A binder for this ABM domain-containing protein from a Chloroflexota bacterium faces a problem of mixed chemistry. The site's strands expose leucines and tryptophans, which favor burial, close to arginines and glutamates, which need water or a polar partner. The target sequence: MTQPTAPVLLLTAWHLPRVRSMPRAFWLARRLDRDGRAAPGCVRMHRWISRRSVLLTSWWESRDAALAWRASSTFRELDERLRAIDGVEARVELRGGEDAES

The starting design was a 64-residue minibinder that met this surface with its second and third helices and nearby loops: VSEPLAEIERRLRRLIAEAKSPKVREGARALLLFVDSNAEPVRDAIADIASQYERGENPAVNDQ

The two are predicted to dock like this:
């Protein structure tokens, strides 16, 4: 019996040292959300807000699609701007194919 | 590190069972797969998101 290709789940999270940095993080993550939904192979994307964290969870048709999004200039530019927020901690985790890459 | 994974899982499963929006339920299922993250800020954020839903708040963003 051949195993079906399972969708891959990607979490990206940015934890901020100060709540006052949240508005900038929120707007950058909103753009990531919009562009990620349009990226090839994206099945779903959700943006989540906690006290000092912004999370994006997304489902991808394949591991290759998720990795291509992570490597895209759009993702890298916006992630770089988020990581430039003083003191931010960023995490990237992948499930359903391989261990998380960060 | 000693955060009870079972507590966070229970909150997420309750959100999945009780949310009316299919989008919210699907997102919560995705969060559940990361509840065992080694990164405490990720676990804490997930728990806070589930608590926001328990309080009737809507932390998942609906694009406009």
């Amino acid at each position: 019996m051949t195993q079906p290709t399972a969708p891959v789940l990607l979490l990206t999270a940015w934890h901020l040292p100060r709540v006052r940095s949240m508005p900038r993080a929120f707007w950058l993550a909103r753009r990531l959300d919009r562009d990620g939904r349009a990226a090839p192979g994206c099945v779903r994307m959700h943006r989540w807000i906690s006290r000092r964290s912004v999370l994006l969870t997304s489902w991808w048709e394949s591991r290759d699609a998720a990795l291509a999004w992570r490597a895209s200039s759009t993702f890298r530019e916006l992630d770089e701007r988020l990581r430039a927020i003083d003191g931010v901690e960023a995490r990237v985790e992948l499930r359903g194919g391989e261990d998380a890459e960060s | 590190v000693s955060e009870p994974l079972a507590e966070i899982e229970r909150r997420l499963r309750r959100l999945i069972a009780e949310a009316k929006s299919p989008k919210v339920r699907e997102g919560a299922r995705a969060l559940l797969l990361f509840v065992d993250s080694n990164a405490e800020p990720v676990r804490d954020a997930i728990a806070d998101i589930a608590s926001q839903y328990e309080r009737g708040e809507n932390p998942a963003v609906n694009d406009q």

All the structures and binding effects here came from computation, and none was measured. Each step altered the binder, starting from the current lead, the best design up to that point.

The first step changed alanine 30 to proline, leucine 31 to tryptophan and alanine 60 to glutamate. Ala30 had rested on the target's Trp59, the others on its Trp48. The combination was likely a setback and was dropped. No reliable bound arrangement emerged, though proline could have disturbed the second helix and tryptophan could have crowded the interface.

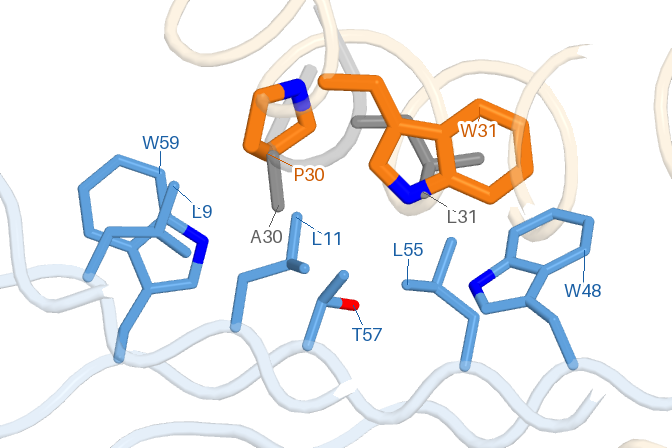
Leucine 31 to tryptophan and alanine 30 to proline near target Trp48 and Trp59, with old side chains gray, new ones orange and target residues blue. Each close-up shows one of several predicted models, with close polar atoms joined by dashes; the text counts only contacts that most of the models share.

Next came alanine 28 to leucine, at a second-helix position that only grazed the target's Trp48. Predicted affinity improved, and this variant became the current lead. Leucine also only grazed the ring, so the contacts did not explain the gain.

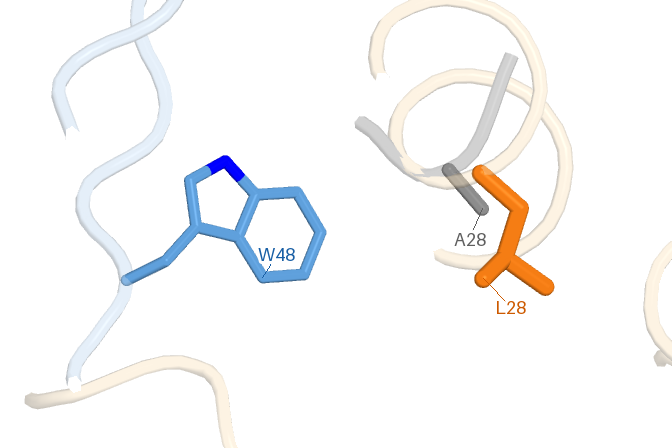
Alanine 28 to leucine beside target Trp48.

Leucine 31 to valine was paired with alanine 39 to lysine. The old residues had touched the target's Trp48 and Arg91, respectively. The binder was likely much looser than the current lead, which stayed. Its placement was uncertain, but valine has less reach, and lysine might have been repelled by the arginine.

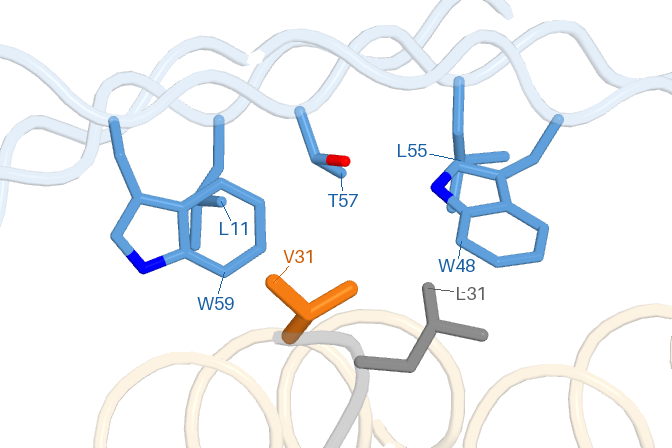
Leucine 31 to valine near target Trp48 and Leu55.

Phenylalanine 34 to leucine came with valine 42 to glutamine and isoleucine 49 to glutamate. Phe34 had covered the target's Leu9, Leu10, Leu11, Glu93 and Arg95; Val42 had met its Leu11 and Arg91, and Ile49 its Trp48. Computationally, this variant bound far less favorably and was discarded. It could not be placed dependably, perhaps because polar groups now occupied hydrophobic positions.

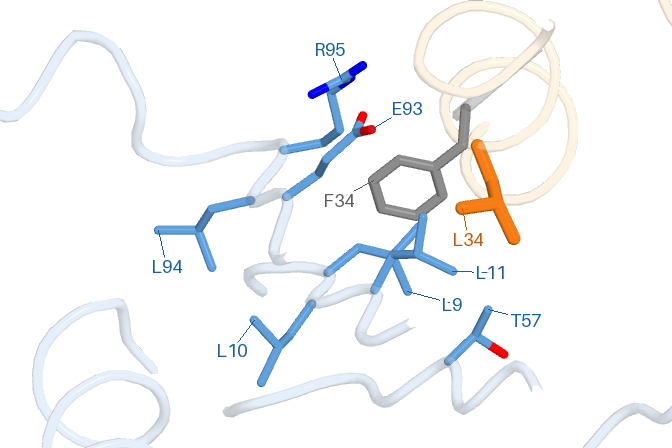
Phenylalanine 34 to leucine near target Leu9, Leu10 and Leu11, with the variant overlaid on the earlier pose.

The next step combined glutamate 26 to lysine, alanine 30 to valine and leucine 31 to valine. These positions had, respectively, formed a salt bridge with the target's Arg44 and touched its Leu9 and Trp48. This was likely a large setback, leaving the lead unchanged. The valines added contacts with target Thr57 and Leu55, but Lys26 put positive charge beside Arg44. Repulsion may have contributed, as may valine's poor fit to helices.

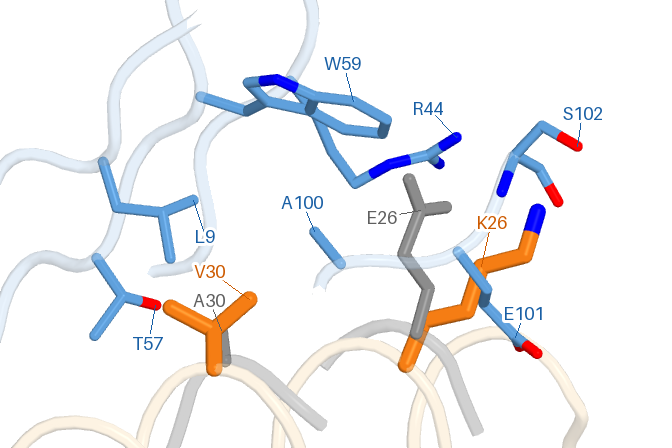
Alanine 30 to valine and glutamate 26 to lysine near target Leu9, Arg44 and Thr57.

Alanine 60 to glycine removed a methyl group that had rested on the target's Trp48. Modelled affinity held steady, and alanine stayed. Glycine merely brushed the target's Arg47, suggesting that the methyl contact had been worth little.

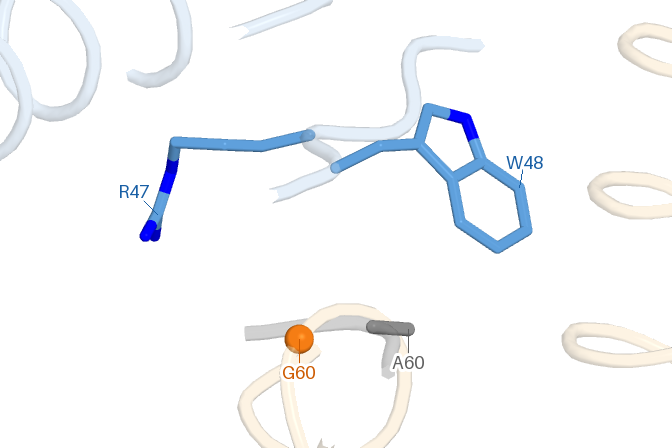
Alanine 60 to glycine near target Arg47 and Trp48.

Glutamate 26 to arginine, alanine 30 to glutamate and aspartate 36 to glycine followed. Glu26 and Asp36 had formed salt bridges with the target's Arg44 and Arg95, and Ala30 had touched its Leu9. The binder was likely on par with the current lead, which stood. Both bridges disappeared and Arg26 faced a like charge, but Glu30 hydrogen-bonded to target His46, Thr57 and Trp59, possibly compensating.

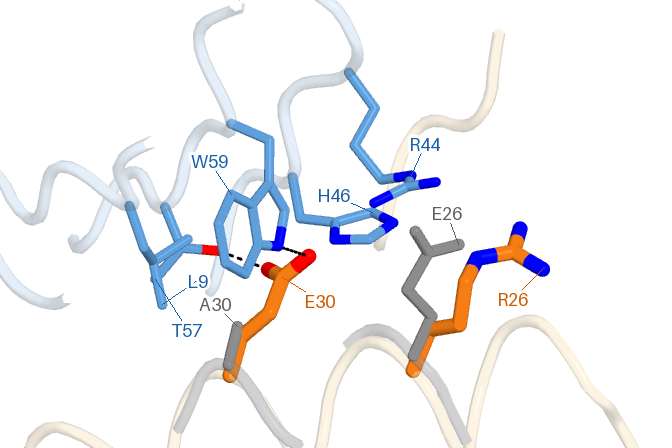
Alanine 30 to glutamate and glutamate 26 to arginine near target Arg44, His46, Thr57 and Trp59.

In the third helix, proline 41 to arginine accompanied isoleucine 49 to threonine, replacing contacts with the target's His15 and Trp48. Computationally, the pair bound much less favorably and was set aside. No trustworthy complex resulted. Threonine offers a tryptophan less nonpolar surface than isoleucine does, but the arginine could equally have been responsible.

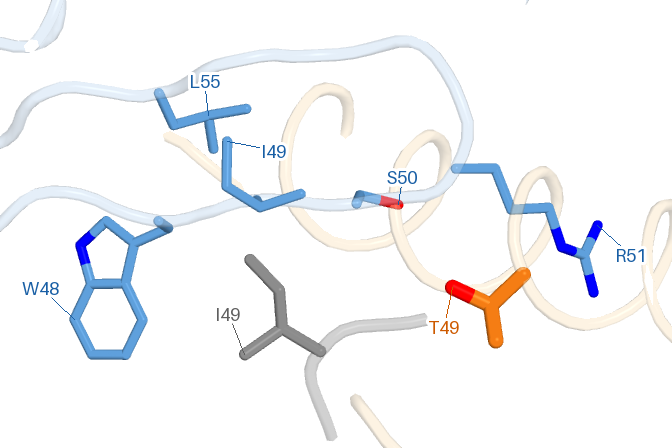
Isoleucine 49 to threonine near target Trp48 and Ser50, with the variant overlaid on the earlier pose.

Leucine 33 to lysine was tried with proline 41 to phenylalanine. Leu33 had lain against the target's Leu9 and Trp59, and Pro41 against its His15. This was likely an improvement, and both substitutions entered the lead. Lys33 touched target Leu9 and Ala100 and made a backbone hydrogen bond to Arg95. Phe41 spread across target Ala13, Trp14, His15, Glu89 and Arg91. The ring plausibly covered surface that proline could not reach, although neither change was tested alone.

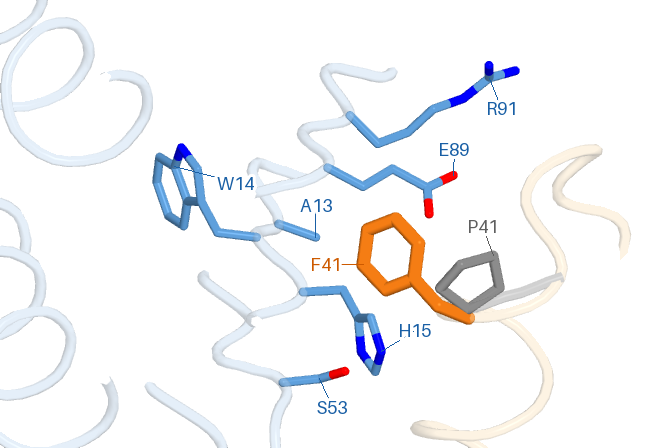
Proline 41 to phenylalanine near target Ala13, Trp14, His15, Glu89 and Arg91.

Then came phenylalanine 34 to valine, aspartate 36 to glycine and phenylalanine 41 to tryptophan. These positions had held the target's Leu9 to Leu11 stretch, its Arg95 and its His15 patch, respectively. Predicted affinity was about the same, so the lead remained. Val34 kept only target Leu9 and Leu11, and the salt bridge vanished. Trp41, however, reached target Ser53 and Ala90 and hydrogen-bonded to Glu89, perhaps offsetting those losses.

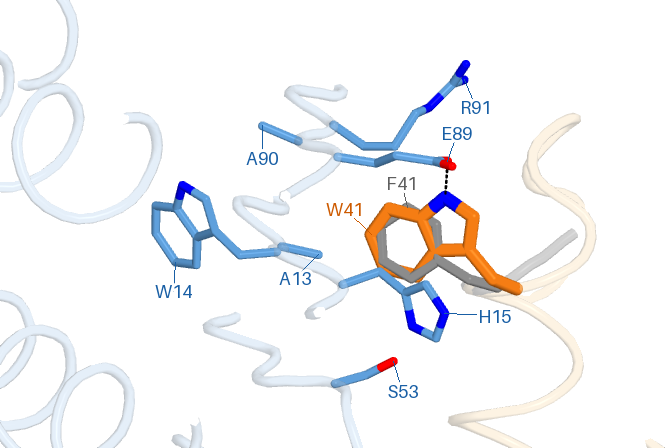
Phenylalanine 41 to tryptophan near target His15, Ser53, Glu89 and Ala90.

Serine 37 to lysine, glutamine 52 to lysine and aspartate 63 to glutamate came together. Ser37 had hydrogen-bonded to the target's Glu93 and Gln52 to the backbone of its Ile49, while Asp63 had skimmed its Arg47. The binder was likely far looser and was not kept. Its position was unresolved, but long, positive lysines may have been poor replacements for neutral hydrogen-bonding groups on an arginine-rich surface.

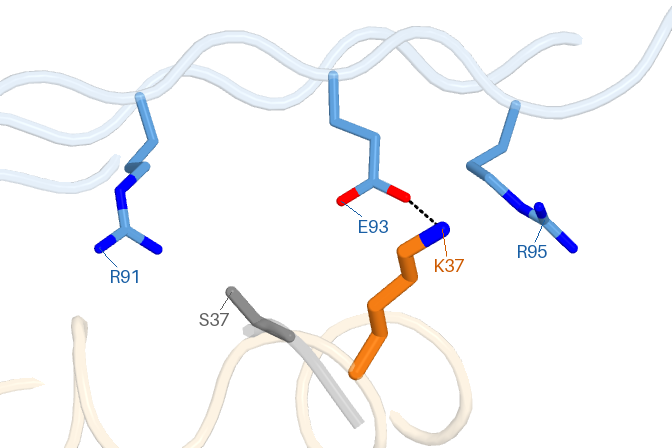
Serine 37 to lysine near target Arg91, Glu93 and Arg95.

Another step made lysine 33 to alanine, asparagine 38 to glycine and alanine 60 to leucine. Lys33 had met the target's Leu9, Ala100 and Arg95, Asn38 had lightly touched its Arg91 and Glu93, and Ala60 had met its Trp48. Computationally, this variant bound more favorably and became the lead. Ala33 kept the backbone bond to target Arg95, Gly38 made little contact, and Leu60 spanned target His46 and Trp48. Added burial, less positive charge or a freer loop could each have helped.

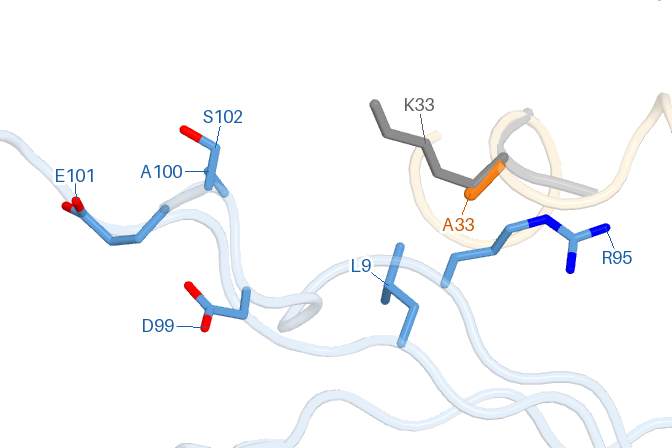
Lysine 33 to alanine near target Leu9, Arg95 and Ala100.

Leucine 28 to lysine revisited a position at the fringe of the target's Trp48. It was likely a wash, and leucine stayed. Lysine made equally slight contact. Since both residues favor helices and are longer than alanine, length may have mattered more than charge here.

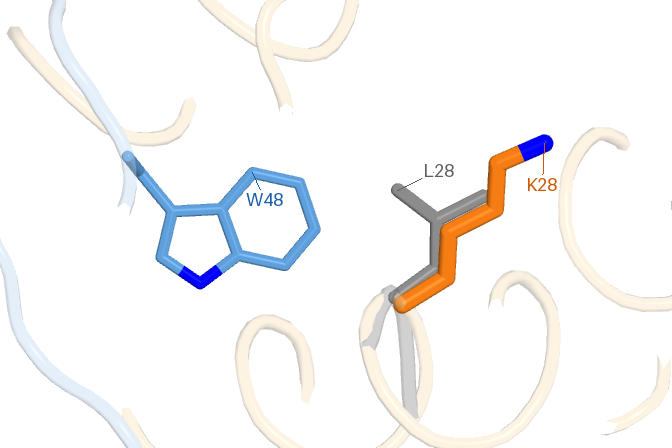
Leucine 28 to lysine beside target Trp48.

Alanine 45 to asparagine altered a third-helix contact with the target's Leu55. Computed affinity held steady, and alanine was retained. Asn45 hydrogen-bonded to target Ser50 and Ser53, but binder Asp48 lost contact with Ser50, and binder Glu26 and Ala30 with Trp59. Those losses, and the cost of stripping water from an amide, may have cancelled the gain.

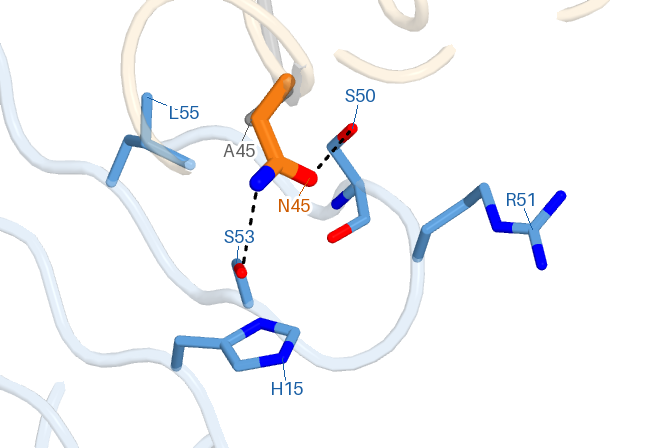
Alanine 45 to asparagine near target Ser50, Ser53 and Leu55.

Phenylalanine 34 to valine returned with aspartate 36 to serine and glutamine 52 to arginine. The old residues had engaged the target's Leu9 to Leu11 stretch, Arg95 and Ile49 backbone, respectively. The binder was likely much looser than the current lead, which stood. Arg52 preserved the backbone bond, but Val34 touched only target Leu11, and Ser36 had no stable partner. This time there was no Trp41 that might have compensated.

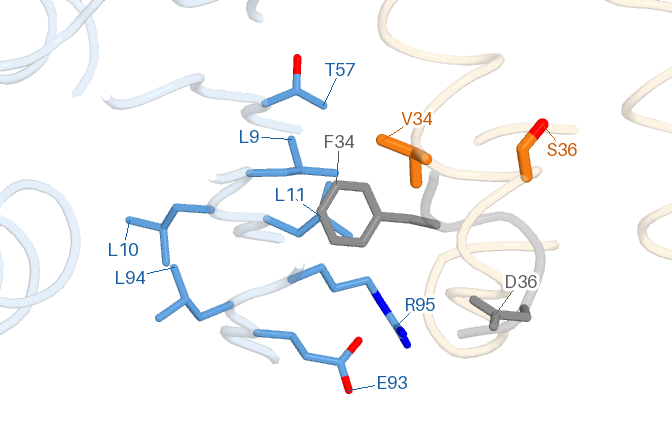
Phenylalanine 34 to valine and aspartate 36 to serine near target Leu9, Leu11 and Arg95.

Alanine 30 to glutamate was then combined with phenylalanine 34 to valine and aspartate 36 to glycine. Ala30 had touched the target's Thr57 and Trp59, Phe34 its leucine stretch, and Asp36 its Arg95. Computationally, the variant bound far less favorably and was dropped. Glu30 gained a salt bridge to target Arg44 and hydrogen bonds to His46 and Thr57. These apparently could not repay the smaller footprint of Val34 and the loosened hold around target Glu93 and Arg95.

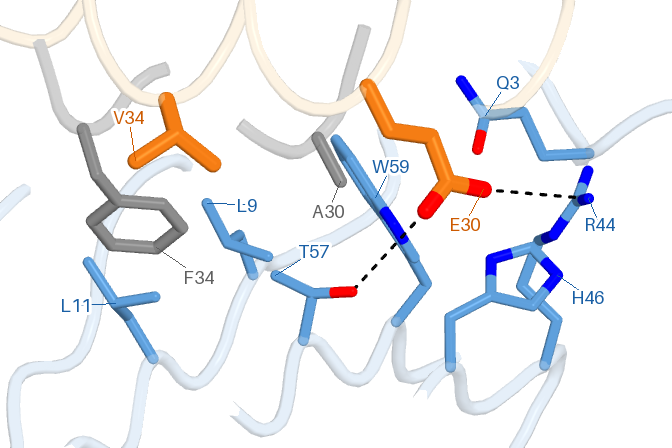
Alanine 30 to glutamate and phenylalanine 34 to valine near target Leu9, Leu11, Arg44 and His46.

Leucine 60 to phenylalanine enlarged the loop residue lying against the target's His46 and Trp48. This was likely a setback, so leucine stayed. Phe60 found no lasting contact, binder Val61 left target Phe26, and binder Asp63 lost a salt bridge to target Arg30. The rigid ring probably fitted poorly and displaced the tail.

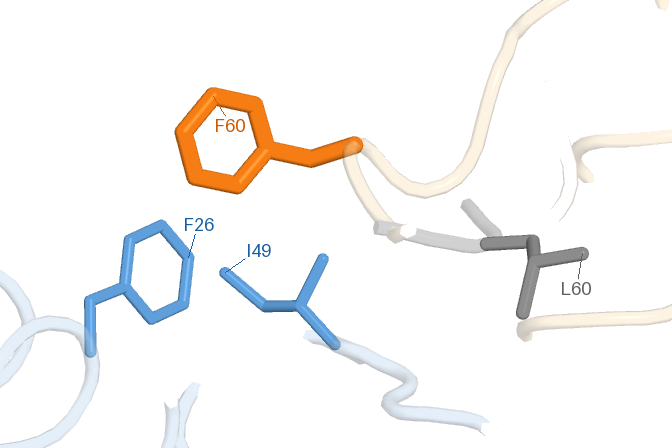
Leucine 60 to phenylalanine near target Phe26 and Ile49, with the old binder overlaid on the new pose.

Leucine 31 to isoleucine was paired with proline 59 to lysine. Both old residues had touched the target's Trp48, and Pro59 had also made a backbone hydrogen bond with its Ile49. Predicted affinity declined, and neither was kept. Ile31 still met Trp48, whereas Lys59 lost both interactions, suggesting that proline's stiffness had helped position the loop.

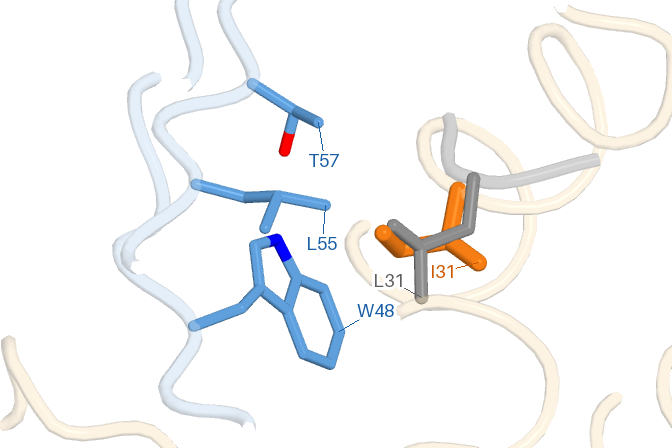
Leucine 31 to isoleucine near target Trp48, Leu55 and Thr57.

Aspartate 36 to valine replaced the salt-bridge partner of the target's Arg95. The binder was likely far looser, and aspartate stayed. Val36 made no persistent contact, binder Ala33 lost its backbone bond to Arg95, and binder Ser37 switched from target Glu93 to Arg95. Because glycine had been tolerated in some combinations, the lost charge may not have been the whole cause; branched valine may also have distorted the loop.

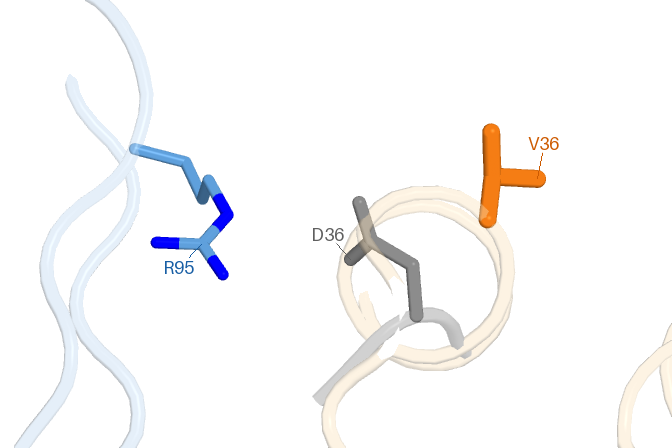
Aspartate 36 to valine beside target Arg95.

The best design overall carried Leu28, Ala33, Gly38, Phe41 and Leu60. It was predicted to bind far better than the start, with a confidently modelled interface: VSEPLAEIERRLRRLIAEAKSPKVREGLRALLAFVDSGAEFVRDAIADIASQYERGENPLVNDQ

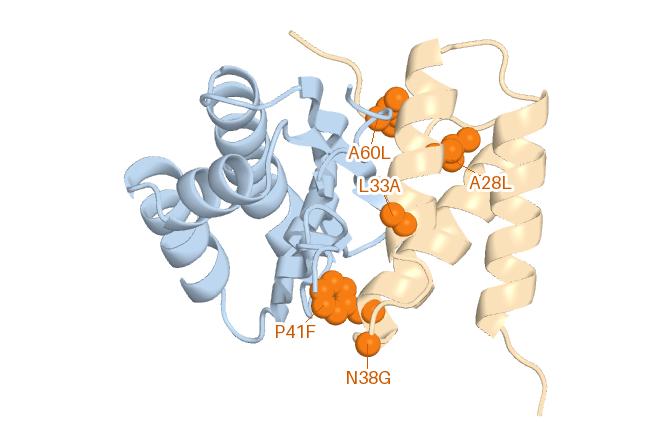
The final complex, with the target pale blue, the binder pale orange and side chains that differ from the start as orange spheres.

For this target, the predictions favor hydrophobic coverage edged by polar partners. Binder Phe34 and Val42 covered the strand carrying target Leu11, and an aromatic ring at binder position 41 suited the patch around target His15. Binder Leu31, Ile49, Tyr53, Pro59 and Leu60 surrounded target Trp48, while leucine or lysine served at peripheral position 28. At the edges, the favored design paired its Glu26 with target Arg44, Asp36 with Arg95, Ser37 with Glu93, and Gln52 with the Ile49 backbone.

The predictions disfavor valine at binder position 36 and phenylalanine at 60. Less certainly, since these changes came in groups, they argue against shrinking Phe34 without compensation, replacing Leu31 or Pro59, making Ile49 polar, or placing lysine near the target's arginines. Extra hydrogen bonds alone did not ensure better predicted binding.